# Mutating an antibody Fv against a DUF503 protein

The target is a DUF503 domain-containing protein from Chloroflexota. The site is a largely helical surface with adjoining loops, mixing charged, polar and aromatic side chains.

Target sequence: MIIGALELDLYLPEVRSLKEKRSVLKSLLARLRNTFNVAAAEVDKQDVWQSAVIGVATVTNSTRHADQIMNNAIHWIEDNYPQLMIVNHTSEIIS

Starting Fv: VH: QVQLVQSGAEVKKPGASVKVSCKAFGYTFTGNEIHWVRQAPGQGLEWVGWIAPSNGNTNYAQKFQGRVTMTRDTSISTAYMELSRLRSDDTAVYYCARLFQSKGRKPIWGQGTMVTVSS VL: DIQMTQSPSSVSASVGDRVTIACRASESISSFLNWYQQRPGKAPQLLIYAASRLQSGVPSRFSGSGSGTDFTLTINSLQPEDFATYYCQQRFGLPTTFGGGTKLEIK

Predicted complex (target, then binder):
């Protein structure tokens, strides 16, 4: 059993309130979970308007497939949420 | 060269079904959703639904619930839309599309498939 | 579902005119709004994404503005090739939804 874990640091420069940030993240997380076989949630900076940390996890049978899903998720966010920036990301394979 | 290529035009009678195919080229098929959008002659764009090729999840517009089925075959990078119990007001061009964009990558629309429903 | 209301449904204008098209969402969509141009017999083409960002290859006479619920597309110094139908689309909620379209006709 292979678990891929991904953590994304996001910057949301166009967000003007905590309510707006939560709305944008709700949209992102719902769509991400529908597009890929992943679990996803905001895991830190819940009270910061223009920053967020999201966690993404997938279960698969190969390291290559886990890496592919995590890479696809990063590119998907960049392509579907141009209003935000991925400032940093870290990933880990847990076996 | 990124593209979506659709199956050819169809003429159907009311009550029949149609299945339109959409084959993806030049990009990772499982990396994004495929949307289906139709346009009746002289009318605006109408979203029918989408499918996620990665996991097969679908979402349909309420108007089409119970009549549309979207599937995919990842081995040939192809998405399908099947519409059943056709009626004359289903006459339209049906597009498949990859609707995301970034500065270096733009949305890709298929060429469209004309479906004509007439008795 | 988030409803998109587009106005006007059609507009007649001359080459060189400035044209403004409006799009209103039934609830806030932040800046997750696209504008498309469609010529007869062709698939739609993206002009503006993220409400105000010009897609690659689109002339600078096109501009978009707005956030929340009210959005506009502006065409400065209208050219012959700009006579087409224009659609807004929200990409915030599920499902995605389109405006009813605005047909731009030559006067």
């Amino acid at each position: 059993m292979i678990i891929g874990a991904l953590e994304l640091d996001l910057y949301l420069p166009e967000v003007r309130s905590l309510k707006e940030k939560r709305s944008v993240l709700k949209s992102l997380l719902a769509r991400l979970r529908n597009t890929f076989n992943v679990a996803a949630a905001e895991v830190d900076k819940q009270d910061v308007w223009q920053s967020a940390v999201i966690g993404v996890a997938t279960v698969t049978n190969s390291t290559r497939h886990a890496d592919q899903i995590m890479n696809n998720a990063i590119h998907w966010i960049e392509d579907n949420y141009p209003q935000l920036m991925i400032v940093n990301h870290t990933s880990e394979i847990i076996s | 060269q990124v593209q979506l290529v659709q199956s050819g035009a169809e003429v159907k009678k009311p009550g029949a079904s149609v299945k339109v195919s959409c084959k993806a080229f030049g990009y990772t098929f499982t990396g994004n959703e495929i949307h289906w959008v139709r346009q009746a002659p002289g009318q605006g764009l109408e979203w029918v639904g989408w499918i996620a090729p990665s996991n097969g999840n679908t979402n349909y517009a309420q108007k089409f619930q119970g009549r549309v089925t979207m599937t995919r075959d990842t081995s040939i990078s192809t998405a399908y839309m099947e519409l059943s119990r056709l009626r004359s007001d289903d006459t339209a061009v049906y597009y498949c599309a990859r609707l995301f964009q970034s500065k270096g990558r733009k949305p890709i629309w298929g060429q469209g498939t004309m479906v004509t429903v007439s008795s | 579902d988030i409803q998109m209301t587009q106005s006007p449904s059609s507009v007649s204008a001359s080459v060189g005119d400035r044209v403004t098209i409006a799009c209103r969402a039934s609830e806030s969509i932040s800046s997750f709004l696209n504008w498309y141009q469609q010529r007869p017999g062709k698939a739609p083409q993206l002009l503006i994404y993220a409400a105000s960002r010009l897609q690659s290859g689109v002339p600078s006479r096109f501009s978009g503005s707005g956030s929340g619920t009210d959005f506009t597309l502006t065409i400065n110094s209208l050219q012959p090739e700009d006579f087409a139908t224009y659609y807004c689309q929200q990409r915030f909620g599920l499902p995605t939804t389109f405006g009813g379209g605005t047909k731009l006709e030559i006067k």

All structures and binding outcomes here come from computation, and none has been measured. Numbering is sequential along each chain rather than following an antibody scheme. Binder residues carry a VH or VL label, and unlabelled residues belong to the target.

## Candidate 1: VH N59Q/S102D

What comes of a longer amide in CDR-H2 and an acid in CDR-H3?

Result: The modelled interaction gets weaker, and the parent stays. VH Ser102 rests against Asp79, so an aspartate there brings two negative charges together. Repulsion is the likely cost, since VH position 59 makes no lasting contact with either side chain, but neither mutation is tested alone.

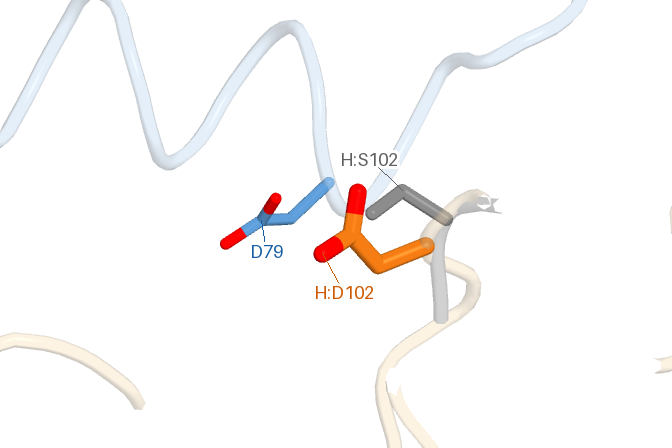
VH S102D beside target Asp79, with the old side chain in gray, the new one in orange and the target in blue. The close-ups each come from a single predicted structure, whose polar contacts are dashed; the text counts only contacts that most of the models share.

## Candidate 2: VH F100H and VL Y49I/R91S

How does the Fv respond to replacing two aromatics and an arginine?

Result: The modelled interaction is essentially unchanged, so the parent is kept. VH His100 still lies against Asp79, and framework residue VL Ile49 against Pro82. VL Ser91 gives up hydrogen bonds to Arg31 and Asn80 but also removes a positive charge near Arg31, and these effects may cancel.

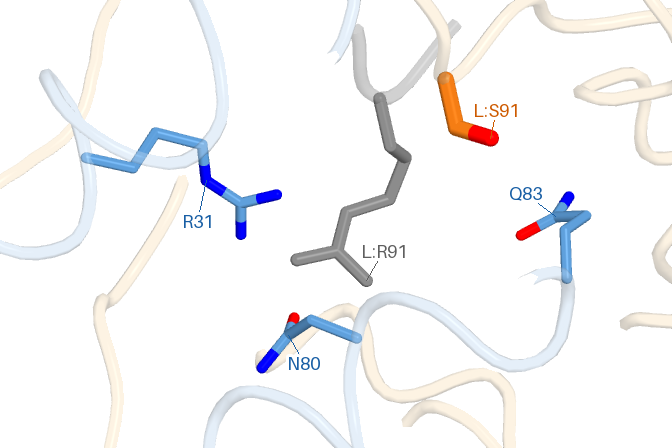
VL R91S with target Arg31, Asn80 and Gln83.

## Candidate 3: VH S54G and VL F32A/R91S

What happens when three side chains shrink together?

Result: A much weaker modelled interaction rules this candidate out. It cannot be placed reliably, so only the old contacts offer clues: VL Phe32 nestles among Val24, Tyr81 and Gln83, and VH Ser54 touches Phe36. Because VL R91S is tolerated in candidate 2, losing that packing is the likelier cause.

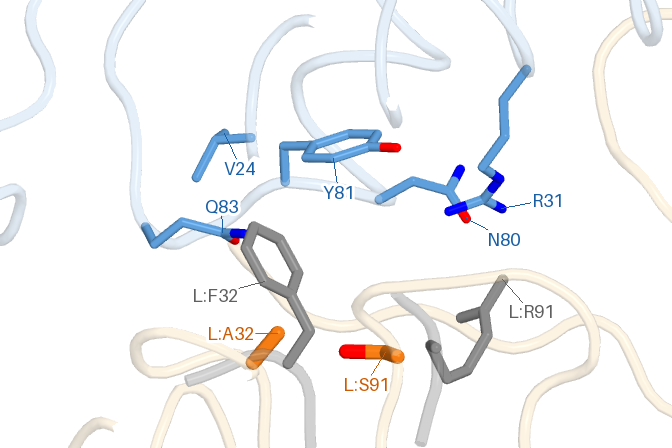
VL F32A/R91S with target Val24, Arg31, Asn80, Tyr81 and Gln83.

## Candidate 4: VH T28N/G31I/E33S

How do three mutations in CDR-H1 fare?

Result: The modelled interaction weakens sharply, leaving no dependable pose, and the parent stays. VH Glu33 in the parent forms a salt bridge with Arg31 and hydrogen bonds with Thr35 and Trp76, a network that a short, neutral serine is unlikely to sustain. Isoleucine may also crowd the spot where VH Gly31 skims Phe36, Asn72 and Trp76. VH Thr28 only grazes Asn72.

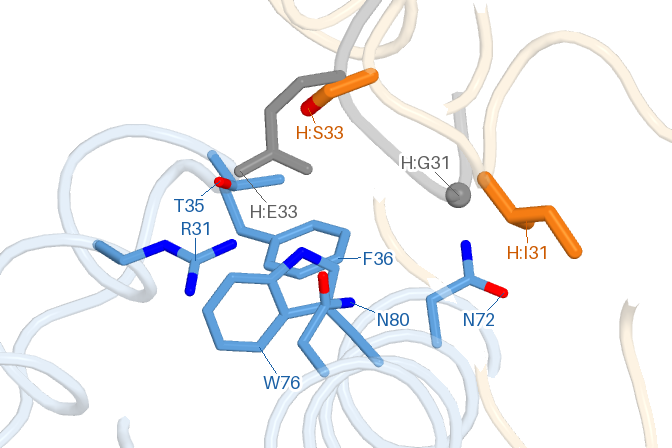
VH G31I/E33S laid onto the parent's pose, near target Arg31, Thr35, Phe36, Asn72 and Trp76.

## Candidate 5: VH N57Y and VL F32M

What if CDR-H2 gains a ring while CDR-L1 gives one up?

Result: The pair weakens the modelled interaction and is dropped. VH Tyr57 leans on Asn34, whereas asparagine hydrogen-bonds to its backbone, and two CDR-H1 hydrogen bonds to Trp76 also disappear. VL Met32 keeps the partners of phenylalanine, though a flexible chain may fit them less snugly. Either mutation could be responsible.

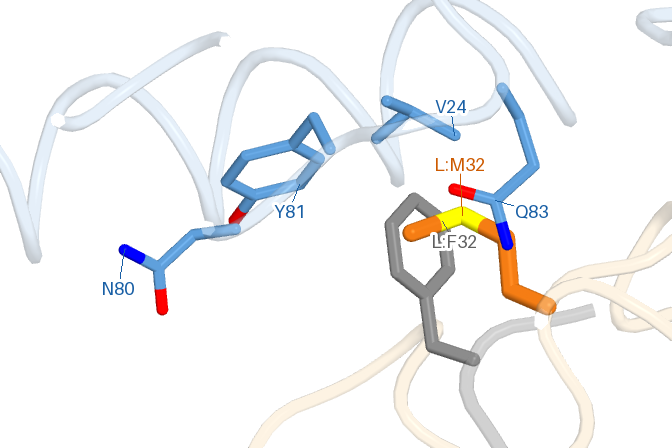
VL F32M among target Val24, Asn80, Tyr81 and Gln83.

## Candidate 6: VH N32Q and VL R53W

What follows from lengthening an amide and exchanging arginine for tryptophan?

Result: The modelled interaction becomes far weaker, and the parent remains. No trustworthy pose emerges. In the parent, VH Asn32 hydrogen-bonds to Trp76, while VL Arg53 pairs with Glu14 and bonds to the Pro82 backbone. The new side chains may fit poorly, but the contacts cannot show which matters.

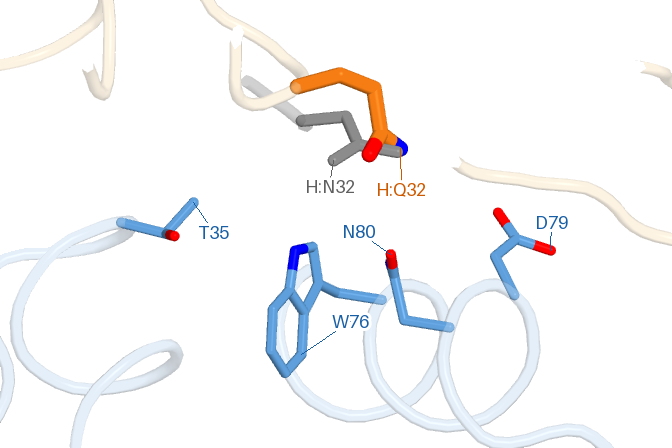
VH N32Q with target Thr35, Trp76, Asp79 and Asn80.

## Candidate 7: VH F100L and VL R91M

How do leucine and methionine behave in the two CDR3 loops?

Result: The modelled interaction gets stronger, and this candidate becomes the parent. VL Met91 keeps the backbone hydrogen bond to Arg31 without placing a positive charge beside it. That relief plausibly outweighs the lost bond to Asn80, and methionine fills more space than the serine tried earlier. VH Leu100 only brushes Asp79, where phenylalanine sat more closely, and its share of the effect is unresolved.

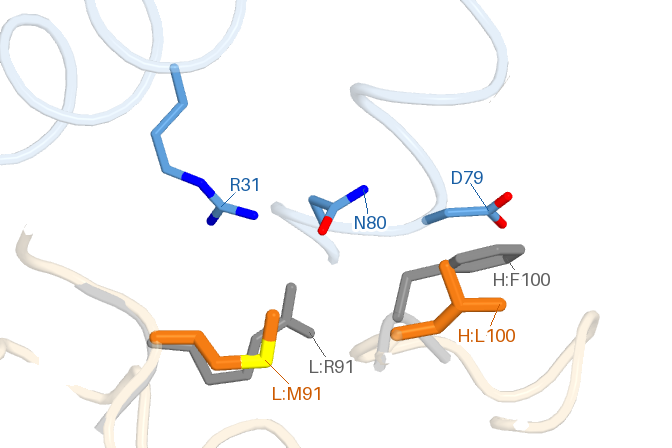
VL R91M and VH F100L with target Arg31, Asp79 and Asn80.

## Candidate 8: VH N55Y and VL F32T

What do tyrosine in CDR-H2 and threonine in CDR-L1 bring?

Result: They give a weaker modelled interaction and are not kept. VH Tyr55 reaches Phe36, Asn37 and His65 but gives up hydrogen bonds to the backbone of Asn34 and Phe36. VL Thr32 bonds to Gln83, yet no longer covers Val24 and Tyr81. Both losses could contribute.

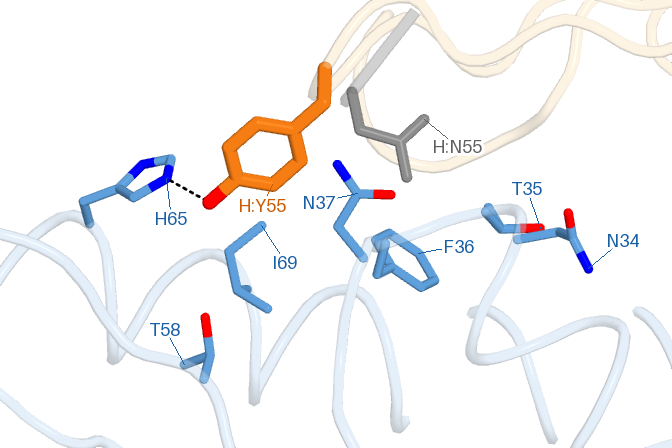
VH N55Y with target Asn34, Phe36, Asn37, His65 and their neighbours.

## Candidate 9: VH W50H and VL R53I/F92K

What if two aromatic positions turn polar and a charged one turns hydrophobic?

Result: The modelled interaction holds about level, and the parent stays. VH His50 trades packing against Asn34 for a hydrogen bond. VL Lys92 loses some packing but bonds to Ser23 and retains the backbone bond to Ser27. VL Ile53 loses the Glu14 salt bridge, which suggests that this bridge is dispensable or compensated.

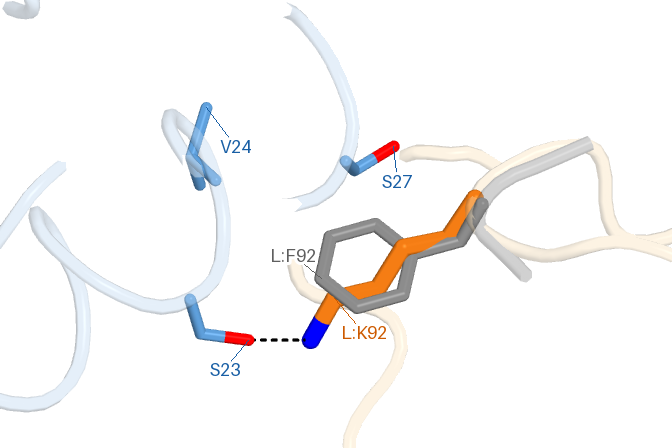
VL F92K beside target Ser23, Val24 and Ser27.

## Candidate 10: VH N55S and VL P95L

What is the effect of a smaller polar residue in CDR-H2 and a proline replacement in CDR-L3?

Result: A stronger modelled interaction makes this the new parent. VH Ser55 bonds to the backbone of Asn34 and Thr35, rather than Asn34 and Phe36, and tucks against Phe36 and Asn37. VL Leu95, like proline, has no persistent target contact, but it may reshape its loop, as VL Leu94 now meets Ala30. The credit cannot be divided.

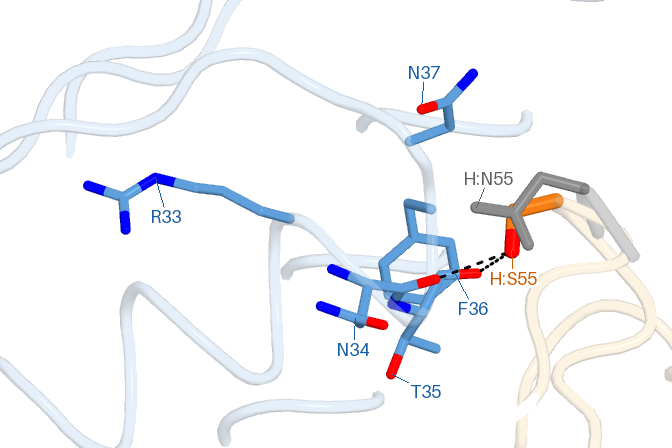
VH N55S along target Arg33, Asn34, Thr35, Phe36 and Asn37.

## Candidate 11: VH N32H/S54Q and VL S31T

How does the site respond to three larger polar side chains?

Result: The modelled interaction strengthens, and all three mutations are carried forward. Where serine touches only Phe36, VH Gln54 also reaches Ile69 and hydrogen-bonds to His65, Gln68 and Asn72, its amide being both donor and acceptor. VH His32 turns a glancing contact with Asp79 into a hydrogen bond. VL Thr31 keeps one of two bonds to Gln83, so the VH mutations seem the likelier contributors.

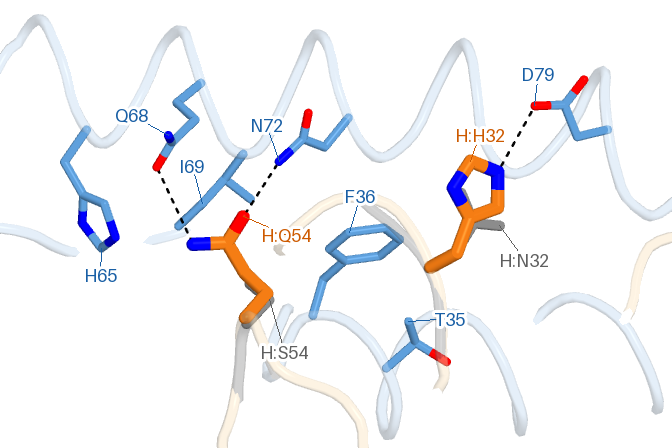
VH N32H/S54Q with target Phe36, His65, Gln68, Ile69, Asn72 and Asp79.

## Candidate 12: VH Q54S/L100R and VL T31S

What happens when two serines return and CDR-H3 takes an arginine?

Result: The modelled interaction weakens, so the parent is retained. VH Arg100 gains a salt bridge to Asp79, and VL Ser31 recovers its backbone bond to Gln83. However, VH Ser54 cannot reach the helix bearing His65 and Asn72, and VH His32 loses its bond to Asp79. These losses appear to outweigh the gains.

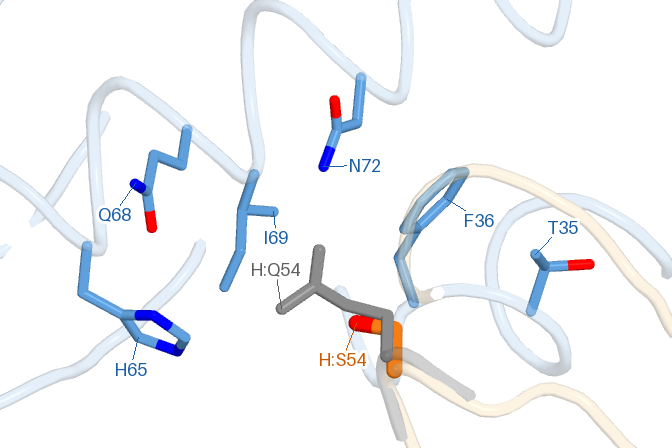
VH Q54S with target Thr35, Phe36, His65, Gln68, Ile69 and Asn72.

## Candidate 13: VH S55N and VL F92L

What comes of restoring asparagine in CDR-H2 alongside a leucine in CDR-L3?

Result: Little changes in the strength of the modelled interaction, and the parent stands. VH Asn55, like serine, bonds to the target backbone and lies against Phe36 and Asn37. VL Leu92 loses packing against Ser27 but keeps the backbone bond, which needs no ring. VH Gln54 exchanges its bonds to Gln68 and Asn72 for one to the Asn37 backbone.

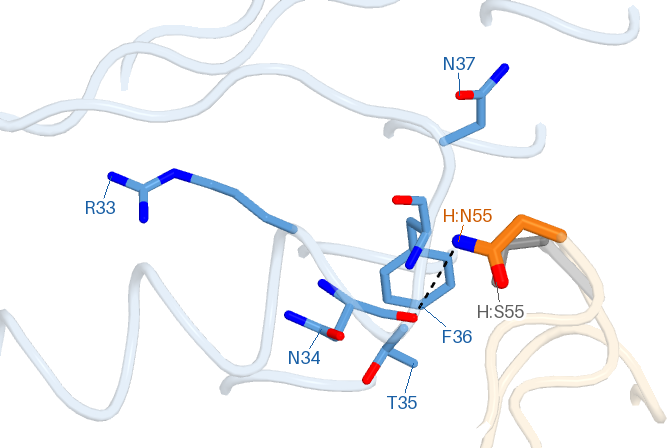
VH S55N beside the target stretch from Arg33 to Asn37.

## Candidate 14: VH E33W and VL M91W

How does a tryptophan in each chain fare?

Result: The two leave the modelled interaction weaker and are discarded. Both rings press against Arg31, but VH Trp33 cannot form the salt bridge that glutamate makes, and it loses the hydrogen bond to Trp76. Extra packing apparently does not replace a matched charge.

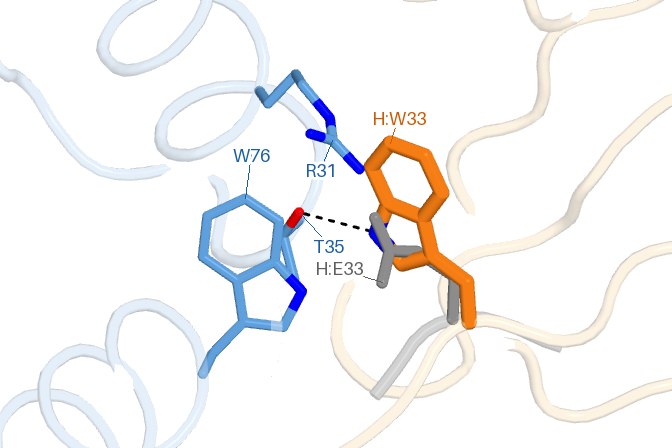
VH E33W with target Arg31, Thr35 and Trp76.

## Candidate 15: VH A52N/Q101L

What if CDR-H2 gains an amide and CDR-H3 loses one?

Result: The modelled interaction gets weaker, and neither mutation is kept. VH Gln101 bonds to the backbone of Asp79 and Asn80, whereas leucine only skims Asp79 and Pro82. VH Asn52 bonds to Thr35, where alanine simply rested, but VH Glu33 loses its own bond there. The pose shifts, perhaps through crowding or lost anchoring.

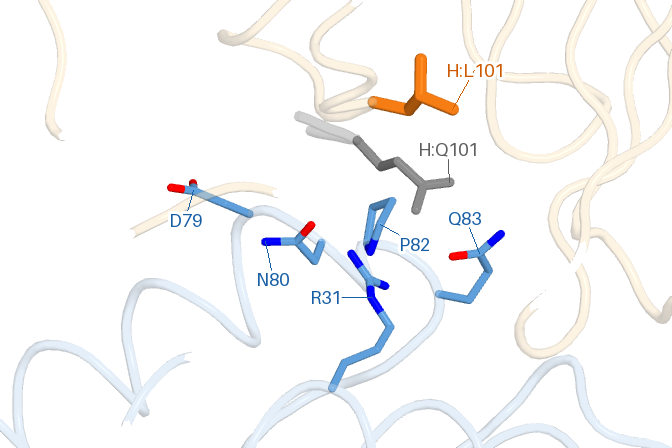
VH Q101L with target Arg31, Asp79, Asn80, Pro82 and Gln83.

## Candidate 16: VH G31L/L100S

What follows from adding a leucine to CDR-H1 and removing one from CDR-H3?

Result: The modelled interaction is much weaker, and the parent stays. VH Leu31 meets Asn72, but its neighbours VH Thr30, VH His32 and VH Glu33 each lose a hydrogen bond. VH Ser100 loses what little contact leucine made. Together with candidate 4, this suggests that bulk at VH position 31 disturbs the loop, though neither candidate isolates it.

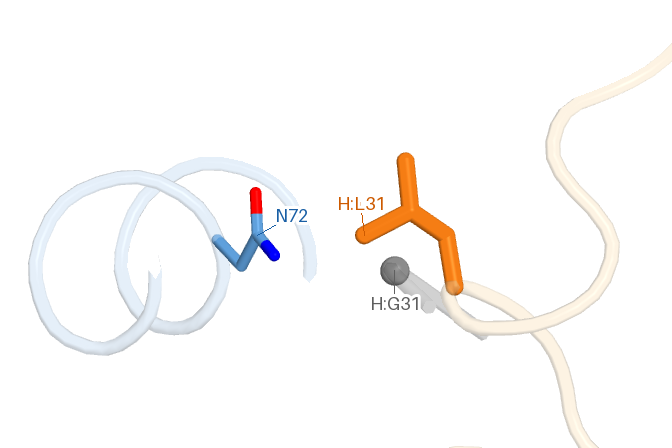
VH G31L beside target Asn72.

## The final design

The best design is candidate 11, whose modelled interaction is far stronger than that of the starting Fv and whose interface is predicted with confidence. It carries VH N32H/S54Q/N55S/F100L and VL S31T/R91M/P95L.

Final Fv: VH: QVQLVQSGAEVKKPGASVKVSCKAFGYTFTGHEIHWVRQAPGQGLEWVGWIAPQSGNTNYAQKFQGRVTMTRDTSISTAYMELSRLRSDDTAVYYCARLLQSKGRKPIWGQGTMVTVSS VL: DIQMTQSPSSVSASVGDRVTIACRASESISTFLNWYQQRPGKAPQLLIYAASRLQSGVPSRFSGSGSGTDFTLTINSLQPEDFATYYCQQMFGLLTTFGGGTKLEIK

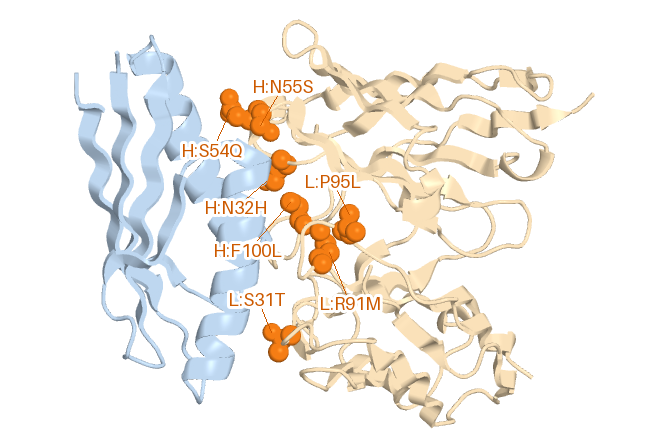
The final complex, with the target in pale blue, the binder in pale orange and side chains that differ from the start as orange spheres.

## What this target wants from a binder

Because the mutations come in groups, preferences at single positions are inferences. The predictions favor a largely polar VH surface. VH Glu33 supplies the acid for Arg31, and VH Gln54 supplies a long amide that reaches His65, Gln68 and Asn72. Small hydrogen-bonding residues at VH positions 55 and 57 follow the backbone around Asn34, while VH His32, VH Gln101 and VH Arg105 surround Asp79.

In VL, the predictions favor phenylalanine at position 32, against Val24 and Tyr81, and an uncharged methionine at position 91. VL positions 49 and 92 appear more tolerant.

They disfavor like charges near Arg31 or Asp79, bulk in place of VH Gly31, tyrosine at VH positions 55 and 57, and the replacement of VH Glu33 or VL Phe32.